The starting design is a nanobody directed at a bacterial acetyltransferase, and it has no reliably defined position on that target. All structures and outcomes here are computed rather than measured, so real binding may differ.

Target sequence: MLLQHFERTTTDRLLLRAVRENDLDAVFALHSDPTTNRFSRHGYMETLDDARRVMGLWLEDWARDGVGYWLVERLEAPGVVVGLGGLRHKELEGQRVLNLAYRFTPETRGSGYATEVSRVALALAARHLPHVPLVAIIHPENAASIRVAERLGMRLDRHITEDDIQNRVYVIG

Starting nanobody: QLQLVESGGGLVQAGGSMRLSCAASRNTENYFVGWHRQAPGKQRELVAKILLDSIYYADSVKGRFTISRDNTKNTVYLQMNSLKVEDTAVYYCAAWEFLQLYLYWGQGTQVTVSS

Residues are numbered sequentially along each chain, not by an antibody scheme. Each variant is made from the best design so far, the incumbent, and compared with it.

What does Asn30→Phe/Ser54→Tyr do, placing aromatic rings at polar positions in the binder's CDR1 and CDR2 loops?

Prediction: The variant scores below the starting design. Neither settles into a dependable pose, so no contacts can be assigned to the old or new residues.

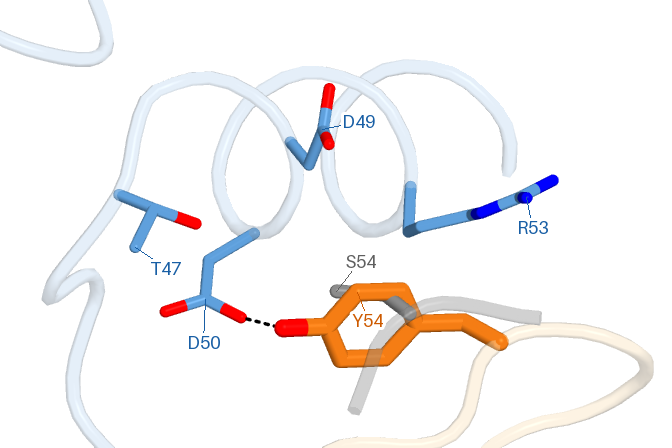
Ser54→Tyr, with the old side chain in gray, the new one in orange, and target Thr47, Asp49, Asp50 and Arg53 in blue. Each close-up shows one of several predicted models, with close polar atoms joined by dashes; the text follows the consensus of the predictions, so the two can differ.

How does Phe98→Ile/Gln100→Ser fare in CDR3?

Prediction: It scores below the incumbent. Both side chains shrink, which may remove useful surface, but the placement is too uncertain to tell.

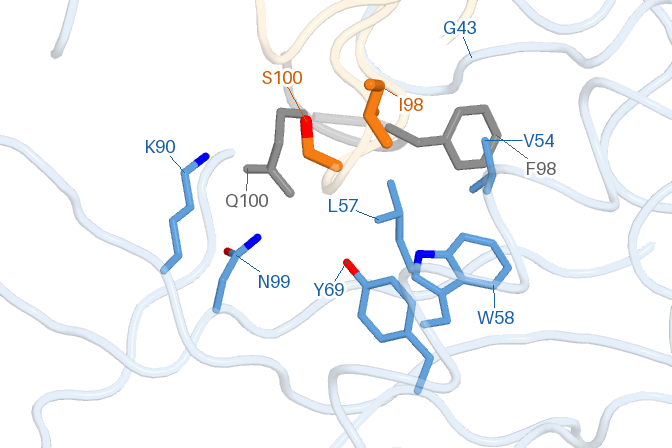
Phe98→Ile/Gln100→Ser, with target residues including Val54, Trp58 and Lys90.

What if the ring grows instead, through Phe98→Trp alone?

Prediction: This also scores below the incumbent. Extra aromatic bulk here leaves the pose unresolved.

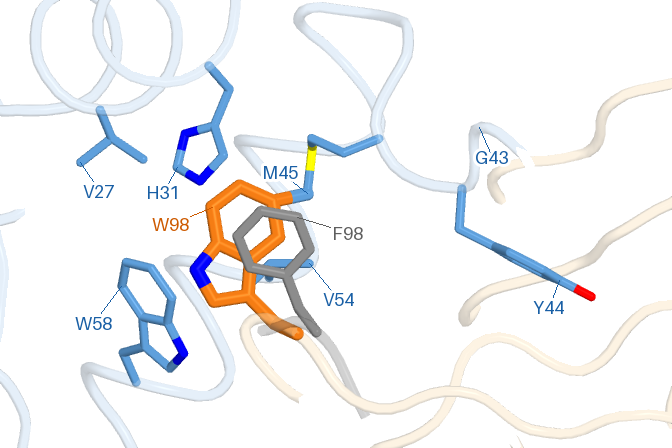
Phe98→Trp, with target residues including His31, Tyr44, Met45 and Trp58.

What follows from Arg26→Glu/Glu97→Asp, which reverses a charge in CDR1 and shortens an acid in CDR3?

Prediction: The pair scores below the incumbent, with no trustworthy contacts to explain why.

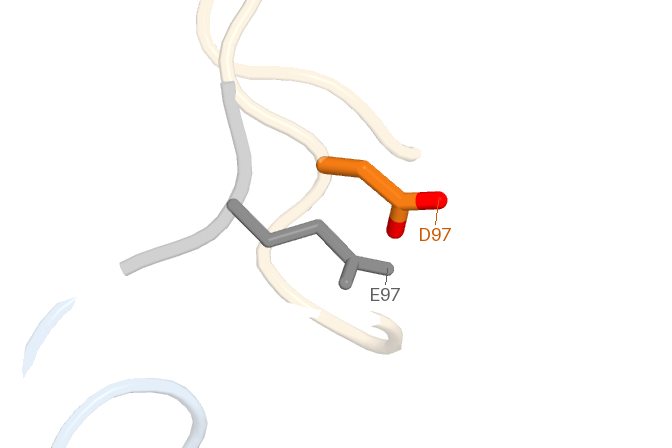
Glu97→Asp, with the old binder laid onto the new pose and no target residue near enough to draw.

Where does Thr28→Val/Asp53→Gly land, removing a hydroxyl from CDR1 and a charge from CDR2?

Prediction: It scores below the incumbent. Glycine may loosen the loop, although the uncertain pose cannot confirm this.

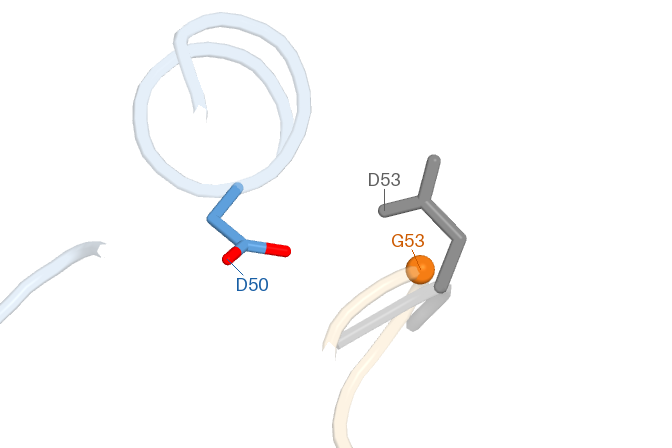
Asp53→Gly and target Asp50, with the old binder laid onto the new pose.

What if the CDR2 acid moves along by one position, through Asp53→Gly/Ser54→Glu?

Prediction: The variant scores below the incumbent. Net charge is preserved, and the nanobody still finds no definite site.

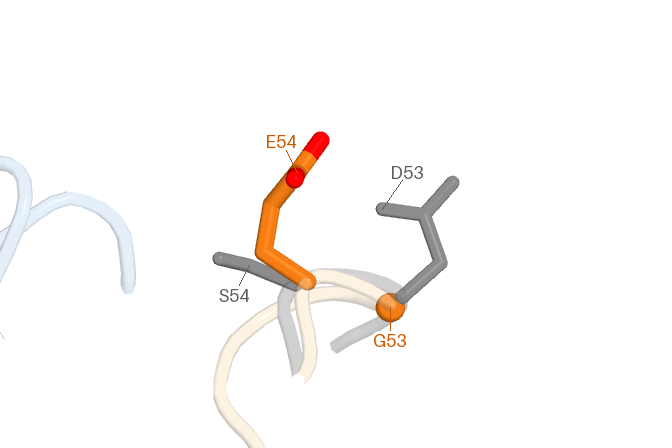
Asp53→Gly/Ser54→Glu, with the old binder overlaid on the new pose and no target residue within drawing range.

How about Asp53→Glu/Ser54→Arg, lengthening that acid and setting a positive charge beside it?

Prediction: This combination scores below the incumbent. Neither long side chain has an identifiable partner.

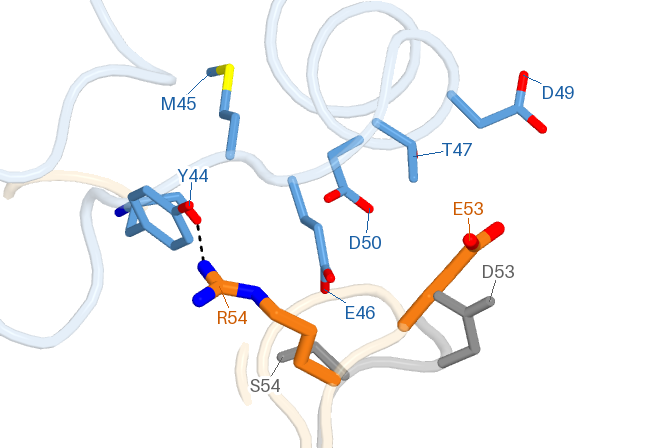
Asp53→Glu/Ser54→Arg with target residues including Glu46, Asp49 and Asp50, the old binder overlaid on the new pose.

What happens when two earlier CDR3 substitutions meet in Glu97→Asp/Phe98→Trp?

Prediction: Together they score below the incumbent. Shortening the neighboring acid does not turn tryptophan into a gain, and the placement stays doubtful.

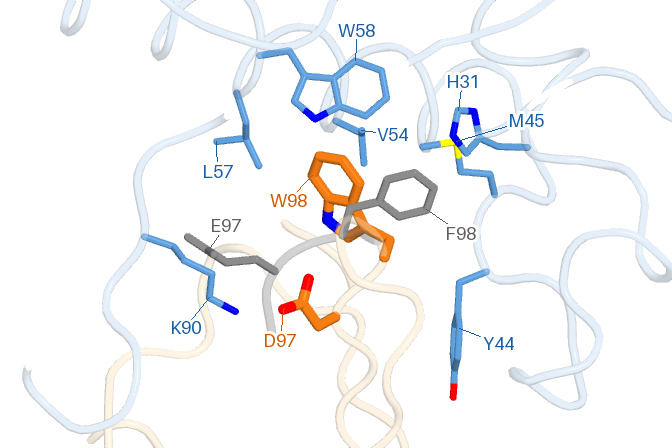
Glu97→Asp/Phe98→Trp, with target residues including His31, Trp58 and Lys90.

What comes of Ser54→Tyr/Tyr56→Arg, which relocates a CDR2 ring and adds positive charge?

Prediction: It scores below the incumbent, again without a clear interface to interpret.

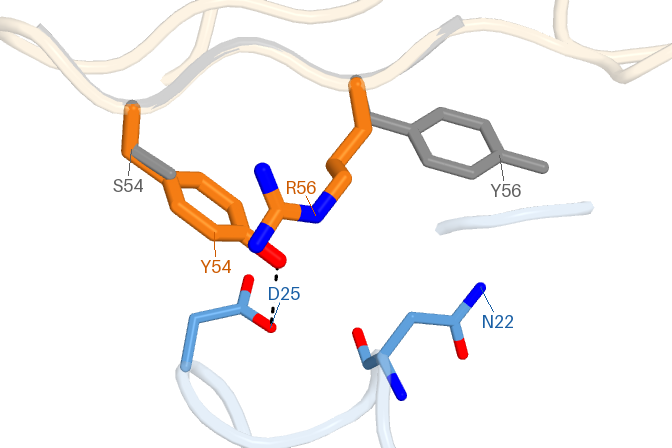
Ser54→Tyr/Tyr56→Arg and target Asn22 and Asp25, with the old binder laid onto the new pose.

And Arg26→Thr/Tyr56→Arg, which in effect moves an arginine from CDR1 to CDR2?

Prediction: The variant scores below the incumbent and has no settled pose. The starting design stays in place.

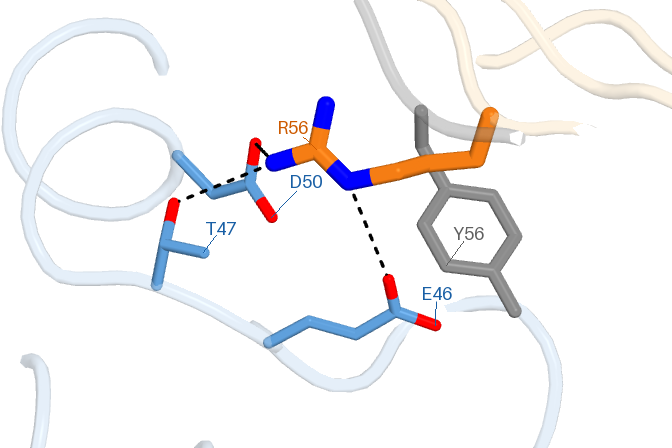
Tyr56→Arg, with target Glu46, Thr47 and Asp50.

What does Leu101→Pro do in CDR3, where the leucine has no assignable contacts?

Prediction: It scores far above the incumbent and is carried forward. The nanobody now takes a defined pose, with Pro101 resting against target Ile137, Ile138, His139 and Asn167. Proline restricts the backbone and offers a compact nonpolar ring to the isoleucines. This substitution alone accounts for the gain, plausibly by holding CDR3 in a shape that fits the target.

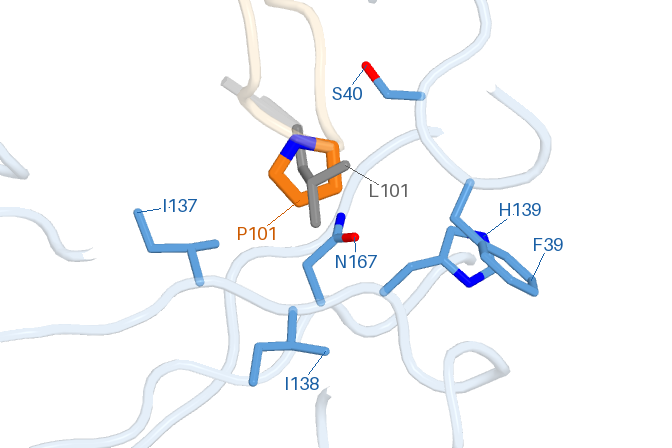
Leu101→Pro, with target residues including Ile137, Ile138, His139 and Asn167.

How does Phe98→Ile/Gln100→Asp fare on this background? Binder Phe98 lies against target His31, Gly43, Tyr44, Met45, Val54 and Trp58. Binder Gln100 hydrogen-bonds to target Asn99 and, through its own backbone, to target Ser40.

Prediction: The variant scores above the incumbent, and both substitutions are kept. Ile98 retains target Gly43, Tyr44, Met45 and Trp58. Asp100 trades the old bonds for a salt bridge with target Lys90 and a backbone hydrogen bond to target His42. Elsewhere, binder Ser54 loses its hydrogen bond to target Asp49.

The new charge pair is a plausible source of the gain, with isoleucine preserving enough nonpolar packing. However, the earlier Ile98 variant lacks Pro101 as well as Asp100, so it cannot separate the two contributions.

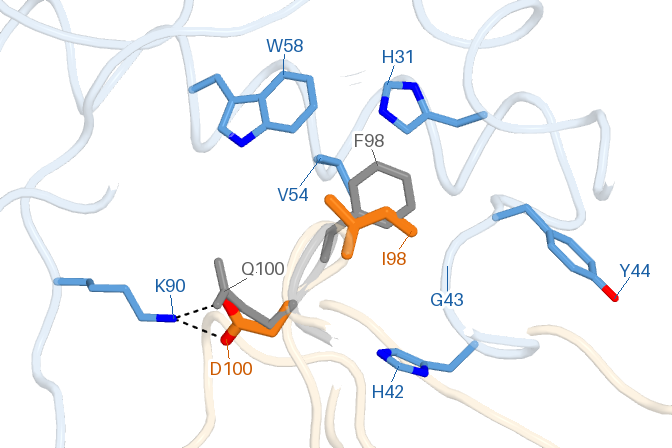
Phe98→Ile/Gln100→Asp, with target residues including His42, Tyr44, Trp58 and Lys90.

What about trimming CDR3 side chains with Tyr102→Leu/Leu103→Val? Binder Tyr102 touches target Ile137, Ile160 and Glu162. Binder Leu103 touches target His42 and hydrogen-bonds through its backbone to target Glu162.

Prediction: This pair scores above the incumbent and replaces it. Leu102 sits against target Ile137, Ile160 and Asn167, while Val103 keeps target His42 but gives up the backbone bond.

The framework contacts shift too. Binder His36 gains a hydrogen bond to target His42, and binder Trp105 leaves its packing and hydrogen bond with target Glu162 to lie against target His42 and Asp163. Binder Asp100 loses its backbone bond to that histidine. Leucine may suit the isoleucine patch, and the smaller side chains may let the framework settle around the histidine, but neither substitution can be credited alone.

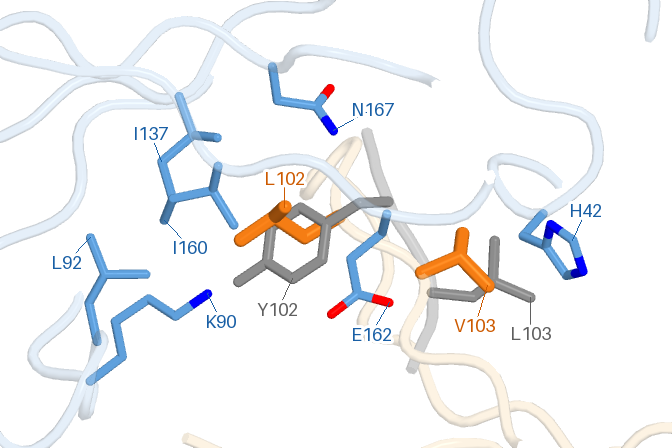
Tyr102→Leu/Leu103→Val, with target residues including His42, Ile137, Ile160 and Glu162.

What is the effect of Ser54→Gly/Trp96→Asn? In CDR2, Ser54 touches target Asp49 and hydrogen-bonds to both the side chain and backbone of target Asp50. In CDR3, Trp96 leans on target His42 and hydrogen-bonds to its backbone.

Prediction: The variant scores far below the incumbent. Gly54 only grazes target Arg53, and Asn96 touches target His42 without the hydrogen bond. Binder His36 also loses its bond to that histidine, while binder Phe32 and Lys49 stop packing against target Asp50 and Glu46, respectively. Both regions appear disturbed, so either substitution could be responsible.

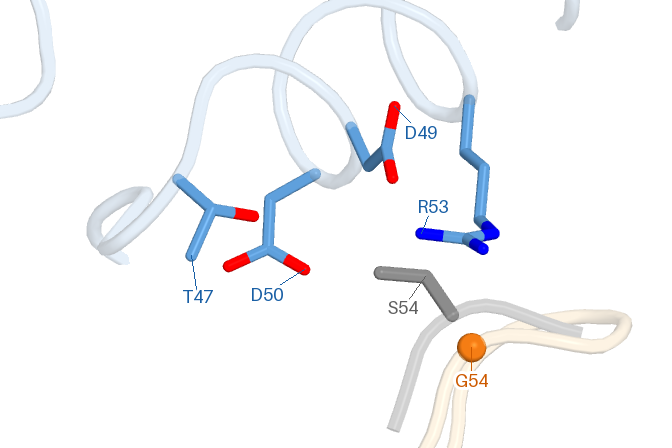
Ser54→Gly, with target Thr47, Asp49, Asp50 and Arg53.

What does Trp96→Ser do on its own, exchanging the ring that contacts and hydrogen-bonds to target His42 for a small hydroxyl side chain?

Prediction: It scores far below the incumbent. Ser96 still touches target His42 but makes no bond to its backbone. Binder Leu99 loses contact with target Trp58, and binder Trp105 with target His42. A regained hydrogen bond from binder Ser54 to target Asp49 does not compensate. Since both asparagine and serine miss the backbone bond, tryptophan probably supplies the reach to make it and the bulk to brace nearby residues.

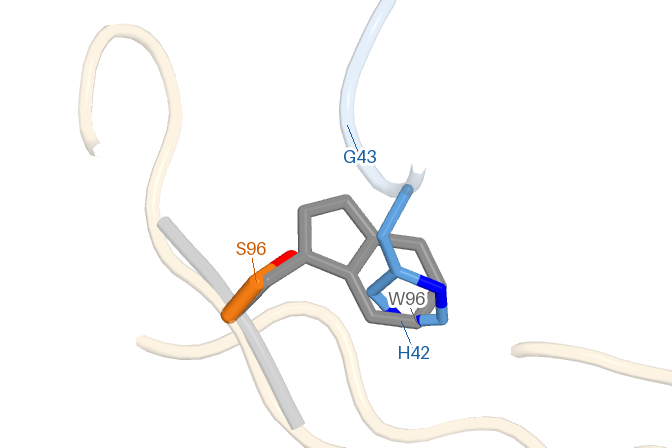
Trp96→Ser, with target His42 and Gly43.

The best design overall carries Phe98→Ile/Gln100→Asp/Leu101→Pro/Tyr102→Leu/Leu103→Val. It scores far above the start and has a confidently predicted interface.

Final nanobody: QLQLVESGGGLVQAGGSMRLSCAASRNTENYFVGWHRQAPGKQRELVAKILLDSIYYADSVKGRFTISRDNTKNTVYLQMNSLKVEDTAVYYCAAWEILDPLVYWGQGTQVTVSS

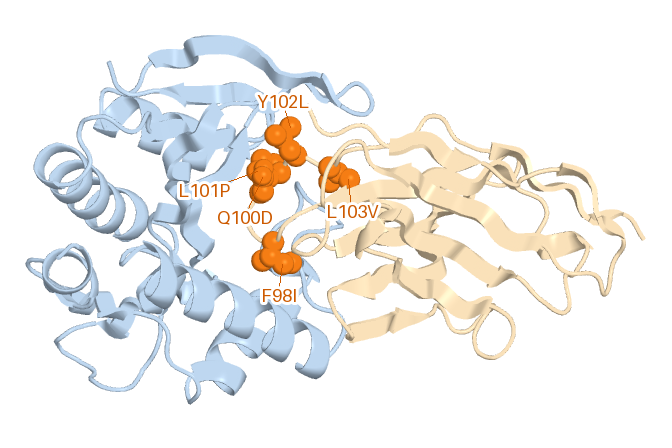
The whole final complex, with the target in pale blue, the binder in pale orange, and side chains that differ from the start as orange spheres.

Against this target, the predictions favor an interface built around CDR3. The clearest evidence supports proline at binder position 101, against target Ile137 and Ile138, and tryptophan at 96, against target His42. Binder His36, Val103 and Trp105 also gather around that histidine.

The favored design uses aliphatic side chains on the nonpolar patches: binder Ile98 and Leu99 at target Trp58, and binder Leu102 at target Ile137 and Ile160. Its charges are complementary, with binder Glu97 meeting target Arg88 and Lys90, and binder Asp100 sharing that lysine. Outside CDR3, binder Lys49, Asp53 and Arg44 pair with target Asp50, Arg53 and Asp163, respectively, while binder Leu51 and Leu52 cover target Leu57. These features rest on paired substitutions or modelled contacts alone, so their individual importance is less certain.

The predictions argue against a small polar residue at binder position 96. More tentatively, they favor keeping Ser54 for its hydrogen bonds and avoiding tryptophan at 98. None of the CDR1 or CDR2 variants improves on the unsettled start, which suggests attending first to the shape of CDR3 and then to its charge and packing.